# Reshaping a nanobody against a Bdellovibrio PEGA domain protein

The target is a PEGA domain-containing protein from Bdellovibrio.

Target sequence: MTWFKNLKELLGLEKPDMCLCMVVSEQEGAEIWVEGQRTNYFTPKLVAIKKDHPVKITVKMIGHESHTAVVKSSHNLTYYYCNLERIPLRLVSNEVYRSAHR

Starting nanobody, numbered sequentially along the chain: EVQLVESGGGLVQPGGSLRLSCAASGFRFSIFPMSWVRQAPGKGLEWVATILPDAGIKDYVDSVKGRFTISRDNAKKSLYLQMNSLRAEDTAVYYCARGFPPYHPAGYRGQGTLVTVSS

Here is the predicted structure of the unmutated complex.
């Protein structure tokens, strides 16, 4: 079975202006946000984006700094890879540490 | 360090078949899209095929559809290209590449394997 048939079905190739972006992080199951909106998708995942149009994609995971890229592609397939950096944790006496790192 | 090593090229008559292999090391092969690209004598690089980490998702340049099959074995960190019904215009150095499109500022590709289709 060729990708071309599946891509037509997924993108609706009556709309050939779409690209599939494979969003990947070293951390499994990181949240994917597109244009600042939660998608309920988790890495690794194919995300449909408009060709030749910059799309902001953010990858998030608890305990890690978020990673954001602007993805723009003229191809039917592209990808966005990241390795999220951990947020240093600090112990502070009698304070909720989350407010210091939010 | 990322390493990609292609093999399986050779001389074949038109209509023949070859199977190319690519051994990958130095990265988490199973999470990256992988591609084959080729460069005919005196020409630029041409994208041939891409396979996503889910080995059921693949795409090909129109000129090879129905003749070439890309596949991967994540456990062996290996990428393959089965080439059938070969034509003279398929003559090229074939490269294994990480990602899609294979061109990339930090683009990783191997040394290539030569496929010559000639009577």
């Amino acid at each position: 079975m060729t990708w071309f048939k599946n891509l037509k079905e997924l993108l609706g190739l009556e709309k050939p202006d779409m690209c599939l972006c494979m969003v990947v992080s070293e951390q499994e199951g990181a949240e994917i946000w597109v244009e600042g909106q939660r998608t309920n998708y988790f890495t690794p995942k194919l995300v449909a984006i408009k060709k030749d149009h910059p799309v902001k994609i953010t990858v998030k995971m608890i305990g890690h700094e978020s990673h954001t890229a602007v993805v723009k592609s003229s191809h039917n397939l592209t990808y966005y890879y990241c390795n999220l950096e951990r947020i240093p944790l600090r112990l502070v006496s009698n304070e909720v540490y989350r407010s210091a790192h939010r | 360090e990322v390493q990609l090593v292609e093999s399986g090229g050779g001389l074949v008559q038109p209509g023949g078949s070859l199977r190319l292999s690519c051994a990958a090391s130095g990265f988490r092969f199973s999470i990256f899209p992988m591609s084959w690209v080729r460069q005919a004598p005196g020409k630029g690089l041409e994208w041939v095929a891409t396979i996503l980490p889910d080995a059921g998702i693949k795409d090909y340049v129109d000129s090879v559809k129905g003749r070439f099959t890309i596949s991967r074995d994540n456990a062996k960190k290996s990428l393959y290209l089965q080439m059938n019904s070969l034509r003279a215009e398929d003559t090229a150095v074939y490269y294994c590449a990480r990602g899609f499109p294979p061109y990339h500022p930090a683009g990783y590709r191997g040394q290539g394997t030569l496929v010559t289709v000639s009577s």

Every structure and binding outcome here is a computed prediction, not a measurement.

## p.Ile31Asn and p.Gly99Glu

Predicted binding after p.Ile31Asn and p.Gly99Glu is reduced. In the starting design, our baseline, Ile31 of CDR1 rests on target Val24, and Gly99 of CDR3 grazes target Tyr79. The mutant has no reliable pose. Polar groups may suit these hydrophobic neighbours poorly, but neither swap is tested alone. Both are dropped.

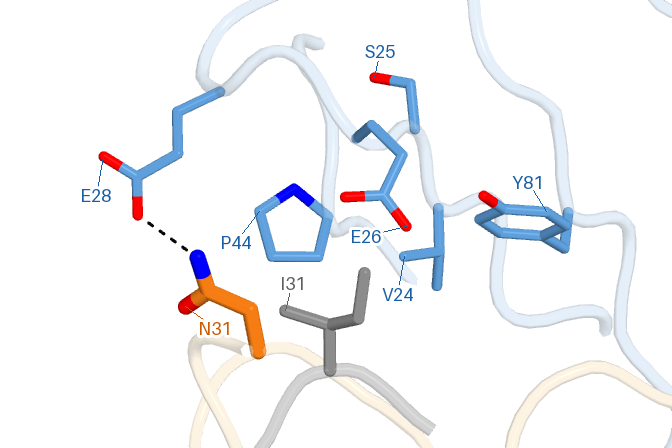
The p.Ile31Asn site, with the old side chain gray, the new one orange, and target residues including Val24, Glu28 and Pro44 blue. These views use one predicted model apiece and draw its polar contacts as dashes; only those that persist from model to model count as bonds in the text.

## p.Arg98Lys and p.Pro101Gln

The mutant with p.Arg98Lys and p.Pro101Gln behaves in the model much like the baseline. Arg98 and Pro101 only brush target Tyr79 and Thr78, respectively, and their replacements make no lasting contact. The pose shifts, with binder Phe100 trading target His75 for Tyr79, perhaps an even exchange. The baseline stays.

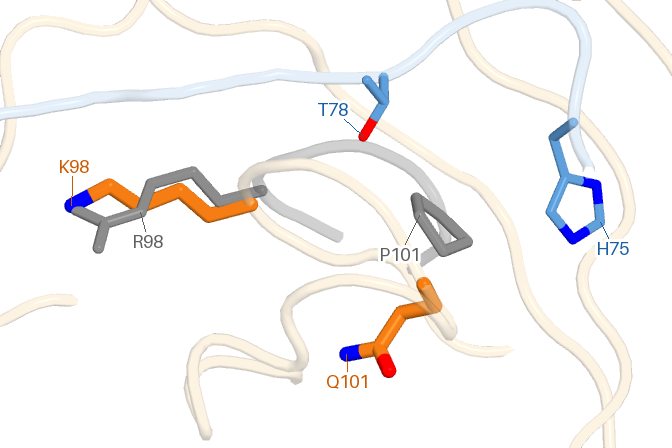
The p.Arg98Lys and p.Pro101Gln swaps with target His75 and Thr78.

## p.Ile31Leu and p.Lys58Tyr

Per the model, p.Ile31Leu with p.Lys58Tyr probably leaves recognition intact. Leu31 keeps the hydrophobic contact with target Val24. In CDR2, where Lys58 had no steady partner, Tyr58 lies against target Phe4 and Lys5 and hydrogen-bonds to the Phe4 backbone, while binder Ile57 reaches target Leu10. The contacts do not explain why this brings no gain. Neither swap is kept.

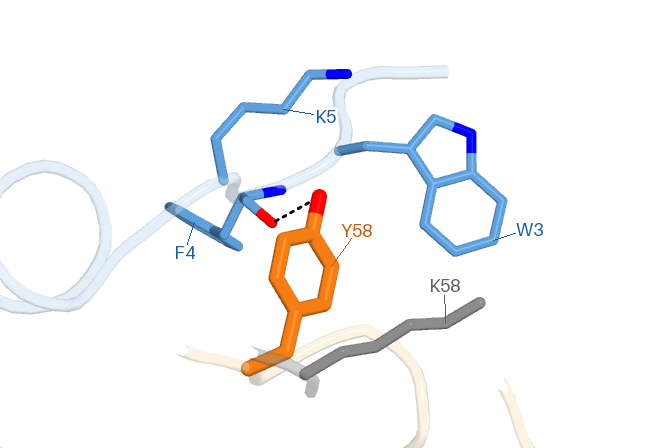
The p.Lys58Tyr swap with target Trp3, Phe4 and Lys5.

## p.Ile31Arg, p.Pro101Ser, p.Tyr103Asn and p.Pro105Arg

The predicted change in binding for p.Ile31Arg, p.Pro101Ser, p.Tyr103Asn and p.Pro105Arg is a decrease. Of the old residues, only Ile31 makes a firm contact, with target Val24. The mutant cannot be placed confidently and is set aside. Removing two prolines could loosen CDR3, though any of the swaps might be responsible.

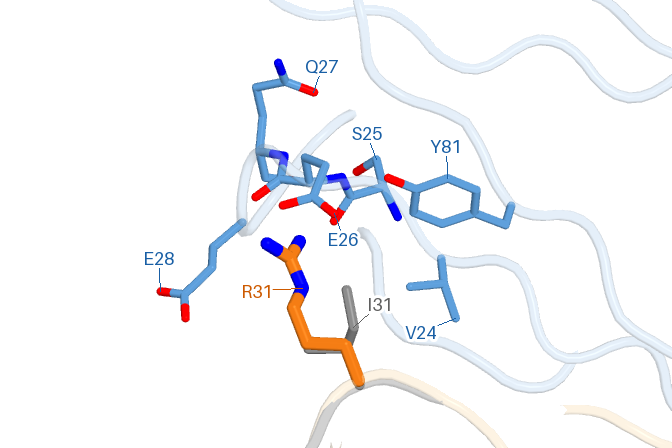
The p.Ile31Arg swap, laid onto the baseline pose, with target Val24 through Glu28 and Tyr81.

## p.Tyr103Asn and p.Pro105Gln

Given p.Tyr103Asn and p.Pro105Gln, the model expects improved binding. Two previously idle CDR3 positions now engage a target strand. Asn103 hydrogen-bonds to target Thr78 and the Tyr79 backbone, while Gln105 packs against target Tyr79 and Tyr80 and bonds to the Tyr81 backbone. Binder Pro102 also meets target His75.

Amides both donate and accept hydrogen bonds, which plausibly suits an accessible strand backbone. The pair shares the credit and enters the baseline.

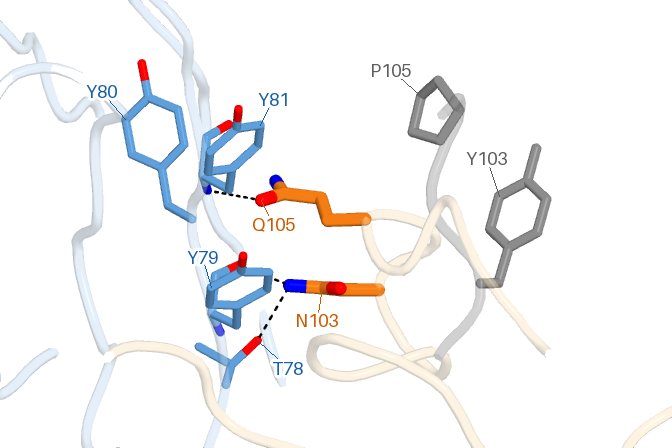
The p.Tyr103Asn and p.Pro105Gln swaps with target Thr78 through Tyr81, the old binder laid onto the new pose.

## p.Ile31Val and p.Asp59Asn

If p.Ile31Val and p.Asp59Asn go ahead, the baseline is predicted to remain much the better binder, so it stays. Ile31 now only skims target Val24, whereas Asp59 hydrogen-bonds to target Asn76 and leans on Leu77. That makes the lost carboxylate my first suspect, but the mutant offers no dependable pose to check.

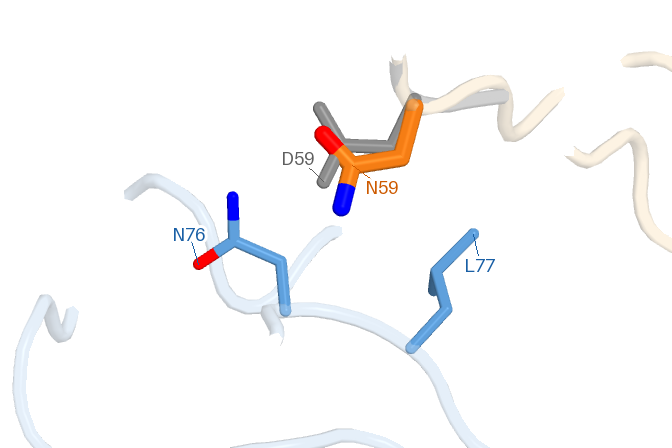
The p.Asp59Asn swap, laid onto the baseline pose, with target Asn76 and Leu77.

## p.Arg28Thr, p.Thr50Tyr and p.Leu52Met

Modelled binding after p.Arg28Thr, p.Thr50Tyr and p.Leu52Met is reduced. In the baseline, Arg28 forms a salt bridge with target Glu28, Leu52 sits against target Leu46 and Leu77, and Thr50 has no steady partner. Threonine cannot replace that charge, and tyrosine may crowd CDR2, though the new pose is uncertain. The swaps are discarded.

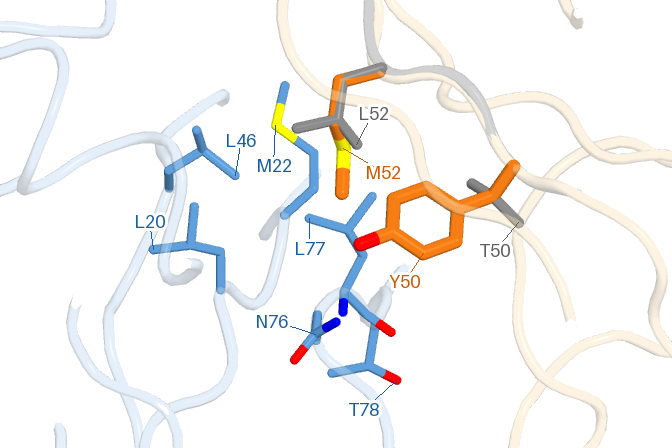
The p.Leu52Met and p.Thr50Tyr swaps, laid onto the baseline pose, with target Met22, Leu46 and Leu77.

## p.Ile57Val and p.Gln105Ile

The mutant with p.Ile57Val and p.Gln105Ile behaves as a weaker binder in the model. Position 57 moves from target Leu77 to Leu11. Ile105 loses glutamine's packing against target Tyr79 and Tyr80 and its bond to the Tyr81 backbone. Letting go of this strand at both positions probably explains the drop, and the baseline stands.

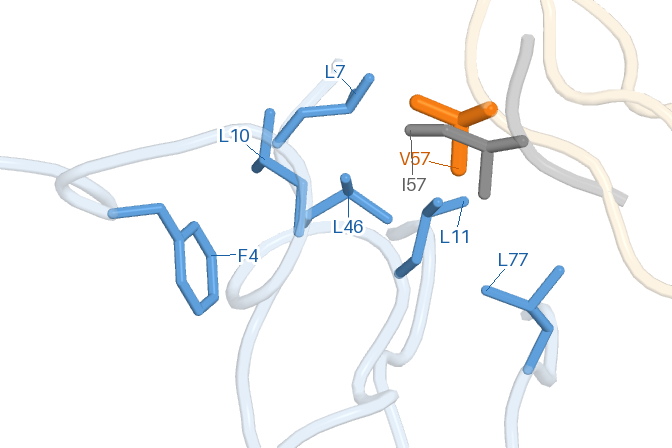
The p.Ile57Val swap with target residues including Leu11, Leu46 and Leu77.

## p.Pro53Met, p.Asp59Thr and p.Asn103Val

Per the model, combining p.Pro53Met, p.Asp59Thr and p.Asn103Val probably impairs recognition severely. Each replaces a working residue: Pro53 contacts target Met22, Asp59 holds target Asn76 and Leu77, and Asn103 bonds to target Thr78 and Tyr79. Valine's side chain cannot hydrogen-bond, but without a credible pose the blame cannot be divided. None is retained.

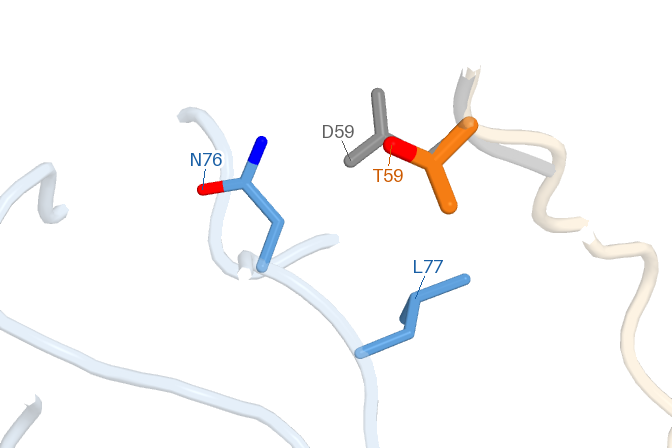
The p.Asp59Thr swap, laid onto the baseline pose, with target Asn76 and Leu77.

## p.Phe32Ile, p.Thr50Tyr and p.Leu52Glu

The computed change in binding for p.Phe32Ile, p.Thr50Tyr and p.Leu52Glu is a large decrease. The mutant gives up the Phe32 ring that lay against target Tyr79 and Tyr81, enlarges the idle Thr50, and puts a charge where Leu52 met target Leu46 and Leu77. Burying a carboxylate among leucines is likely costly. No clear pose emerges, and the baseline holds.

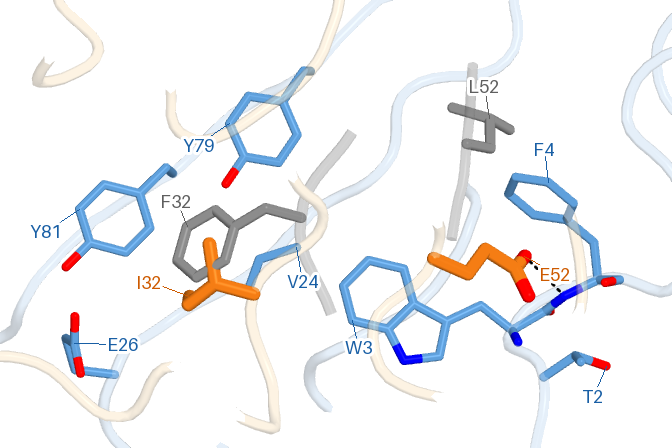
The p.Phe32Ile and p.Leu52Glu swaps with target residues including Val24, Tyr79 and Tyr81.

## p.Ile31Arg, p.Pro102Ser and p.Asn103Tyr

Given p.Ile31Arg, p.Pro102Ser and p.Asn103Tyr, the model expects diminished binding. Ile31 hardly reaches target Val24, but Pro102 rests on target His75 and Asn103 bonds to target Thr78 and Tyr79. Restoring tyrosine may undo part of the earlier gain, though the pose is too uncertain to tell. The swaps are dropped.

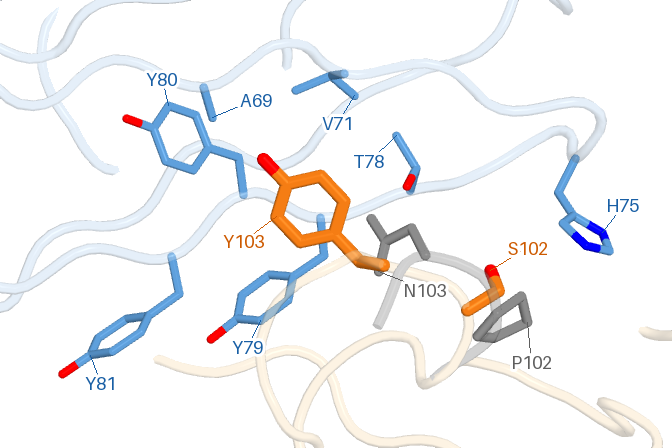
The p.Asn103Tyr and p.Pro102Ser swaps with target residues including His75, Thr78 and Tyr79.

## p.Leu52Val, p.Pro102Arg and p.Gly107His

With p.Leu52Val, p.Pro102Arg and p.Gly107His in place, the baseline is predicted to be outperformed by a wide margin. The smaller Val52 keeps target Leu77 and exchanges Leu46 for Met22. Arg102 retains target His75 and adds a hydrogen bond to the Leu77 backbone. His107, like the glycine, has no steady partner.

The pose shifts: binder Ile31 gains target Glu28 and Pro44, binder Asp59 releases target Asn76 and Leu77, and binder Phe100 leaves target His75. The gain may come from this reseating as a whole, in which the Asp59 contacts appear dispensable. All three swaps join the baseline.

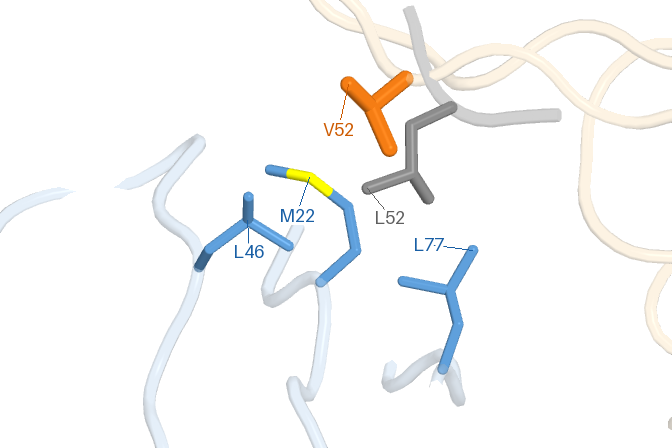
The p.Leu52Val swap with target Met22, Leu46 and Leu77.

## p.Arg98Leu and p.Phe100Gln

Predicted binding after p.Arg98Leu and p.Phe100Gln is sharply reduced. Arg98 only brushes target Glu26 and Tyr81, while Phe100 spreads across target Leu77, Thr78 and Tyr79. A flexible amide probably substitutes poorly for that ring, although the arginine may matter too. The mutant finds no convincing pose and is discarded.

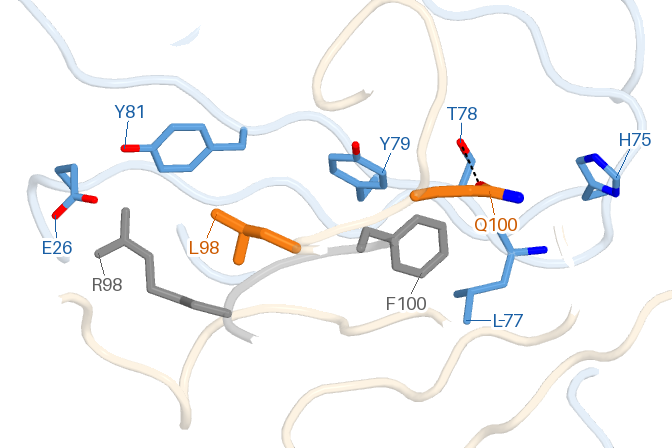
The p.Phe100Gln and p.Arg98Leu swaps with target residues including Glu26, Leu77, Thr78 and Tyr79.

## p.Ile31Arg, p.Gly56Asn, p.Pro101Gly and p.Ala106Phe

The mutant with p.Ile31Arg, p.Gly56Asn, p.Pro101Gly and p.Ala106Phe behaves as an improved binder in the model. Arg31 keeps isoleucine's packing against target Glu28 and Pro44 and adds a hydrogen bond to the Thr43 backbone. The other swapped positions lack steady contacts before and after. Elsewhere, binder Arg28 settles against target Glu28, Phe100 reaches target Met22, and Gln105 bonds to the target Tyr79 backbone, while Phe32 leaves target Tyr81.

Arginine looks well suited to this acidic neighbourhood, yet it appeared in two earlier mutants that lost ground, so any benefit probably depends on the pose or the accompanying swaps. All four are carried forward.

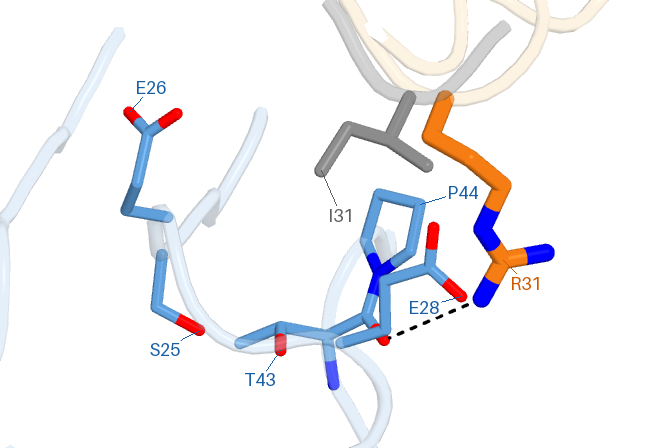
The p.Ile31Arg swap with target residues including Glu28, Thr43 and Pro44.

## p.Arg28Lys, p.Arg31Thr and p.Arg98Leu

Per the model, the set p.Arg28Lys, p.Arg31Thr and p.Arg98Leu probably impairs recognition greatly. Lys28 preserves the salt bridge to target Glu28. The short Thr31, however, loses the bond to target Thr43 and merely grazes the surface, and Leu98 forfeits the bridge Arg98 now makes to target Glu26. Binder Phe100 also loses target Met22. New contacts with target Tyr79 and Tyr81 apparently cannot compensate, and the baseline stays.

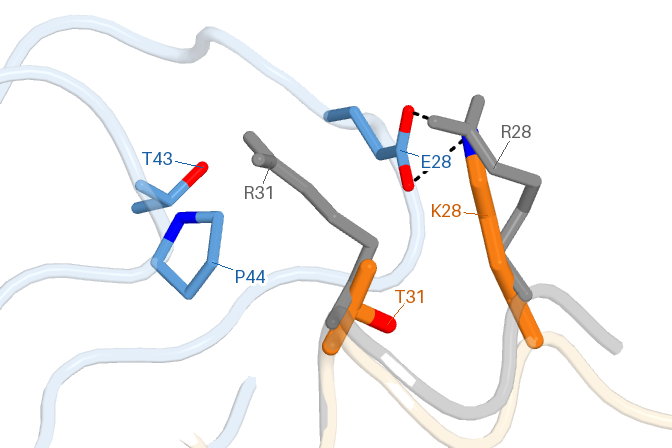
The p.Arg31Thr and p.Arg28Lys swaps with target Glu28, Thr43 and Pro44.

## p.Arg31Asn, p.Gly99Trp and p.Gln105Phe

The expected change in binding for p.Arg31Asn, p.Gly99Trp and p.Gln105Phe is a steep decrease. Asn31 only skims target Val24, Glu28 and Pro44, with no bond to Thr43. Phe105 loses glutamine's hold on target Tyr79, which Trp99, for all its bulk, touches as lightly as glycine did. Binder Thr50 and Pro53 gain some packing, but Pro33 and Phe100 come off target Met22, and Phe100 off target Leu77, suggesting a disturbed hydrophobic centre. Nothing is kept.

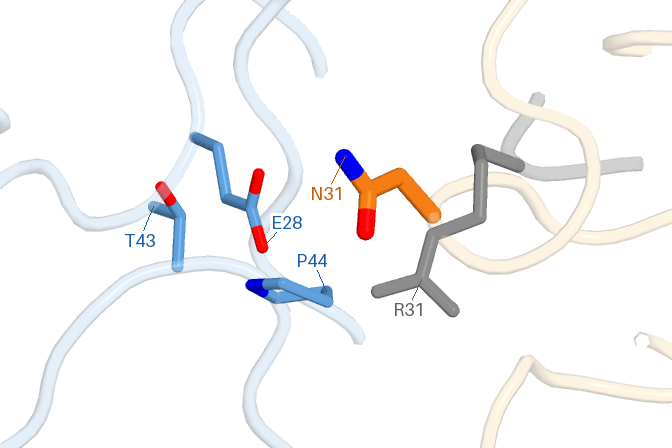
The p.Arg31Asn swap with target Glu28, Thr43 and Pro44.

## p.Phe32Tyr, p.Gly99Tyr and p.Phe100Trp

Given p.Phe32Tyr, p.Gly99Tyr and p.Phe100Trp, the model expects greatly diminished binding. In the baseline, Phe32 rests on target Val24, Gly99 grazes target Tyr79, and Phe100 fits among target Met22, Leu77, Thr78 and Tyr79. Every swap adds volume, so crowding is plausible, though there is no trustworthy pose to confirm it. The baseline stands.

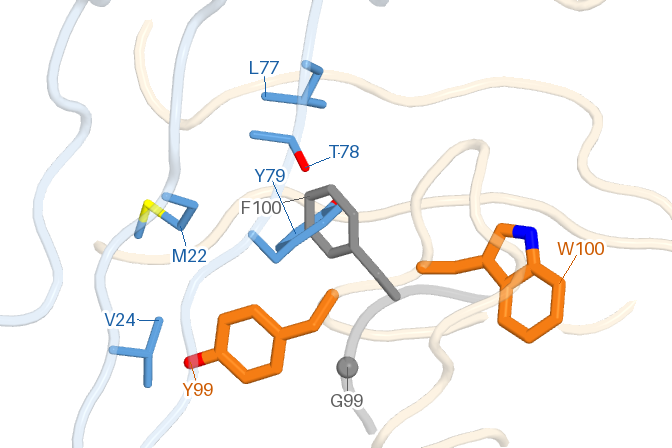
The p.Phe100Trp and p.Gly99Tyr swaps with target Met22, Val24 and Leu77 through Tyr79.

## p.Arg28Lys, p.Arg98Tyr, p.Phe100Thr and p.Arg102Ser

If p.Arg28Lys, p.Arg98Tyr, p.Phe100Thr and p.Arg102Ser go ahead, the baseline is predicted to be the better binder by far. Thr100 abandons the ring's broad contact and just brushes target Tyr81. Tyr98 loses the salt bridge to target Glu26, which Lys28 takes up in place of target Glu28, and Ser102 moves from target His75 to Val71. The shifted pose gains some contacts but pulls binder Pro53 off target Met22 and breaks the Gln105 bond to target Tyr79, as though an anchor has gone. The swaps are rejected.

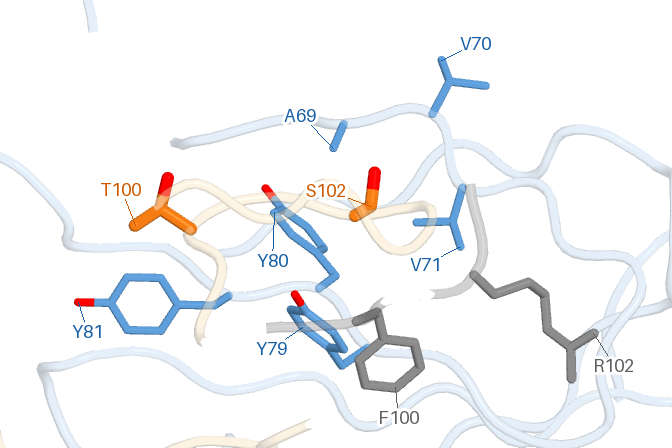
The p.Phe100Thr and p.Arg102Ser swaps with target residues including Val71 and Tyr81, the old binder laid onto the new pose.

## p.Val52Ile, p.Arg102Pro, p.Asn103Pro and p.Gln105Pro

Computed binding after p.Val52Ile, p.Arg102Pro, p.Asn103Pro and p.Gln105Pro is heavily reduced. In the baseline, Val52 meets target Met22 and Leu77, Arg102 meets target His75, and Gln105 holds target Tyr79, while Asn103 no longer has a steady partner. The starting design accommodated prolines at 102 and 105, but three together may restrict CDR3 too much. The mutant has no reliable pose and is dropped.

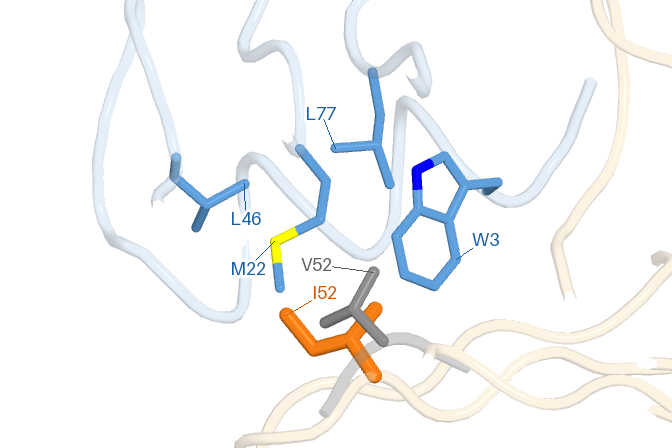
The p.Val52Ile swap with target Trp3, Met22, Leu46 and Leu77.

## The resulting design

The best design carries p.Ile31Arg, p.Leu52Val, p.Gly56Asn, p.Pro101Gly, p.Pro102Arg, p.Tyr103Asn, p.Pro105Gln, p.Ala106Phe and p.Gly107His. It is predicted to bind far better than the start, through a confidently modelled interface.

Final sequence: EVQLVESGGGLVQPGGSLRLSCAASGFRFSRFPMSWVRQAPGKGLEWVATIVPDANIKDYVDSVKGRFTISRDNAKKSLYLQMNSLRAEDTAVYYCARGFGRNHQFHYRGQGTLVTVSS

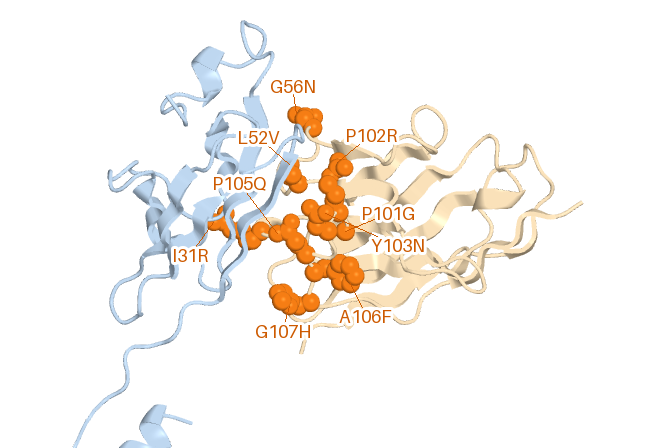
The whole final complex, with the target pale blue, the binder pale orange, and side chains that differ from the start as orange spheres.

## What this target wants from a binder

The predictions favor a close hydrophobic fit over target Met22, Val24, Leu77 and Tyr79. Binder Phe100 lies at its centre, supported by Phe32, Pro33, Val52, Pro53 and Ile57.

Around the target's acidic loop they favor long, positive side chains. Binder Arg28 pairs with target Glu28 and Arg98 with target Glu26, while Arg31, in this pose, reaches the target Thr43 backbone. Along the tyrosine-rich strand they favor a side chain that can both pack and hydrogen-bond, as binder Gln105 does at target Tyr79. Binder Arg102 against target His75 and His107 against target Tyr81 complete the CDR3 contacts.

The predictions disfavor mutants that replace binder Phe100, put an acid at 52, enlarge Gly99, strip several arginines, make position 105 hydrophobic or fill CDR3 with proline. Extra contacts near the target's N terminus bring no predicted gain. Because every mutant combines swaps, these preferences are firmer for the combinations than for any single position.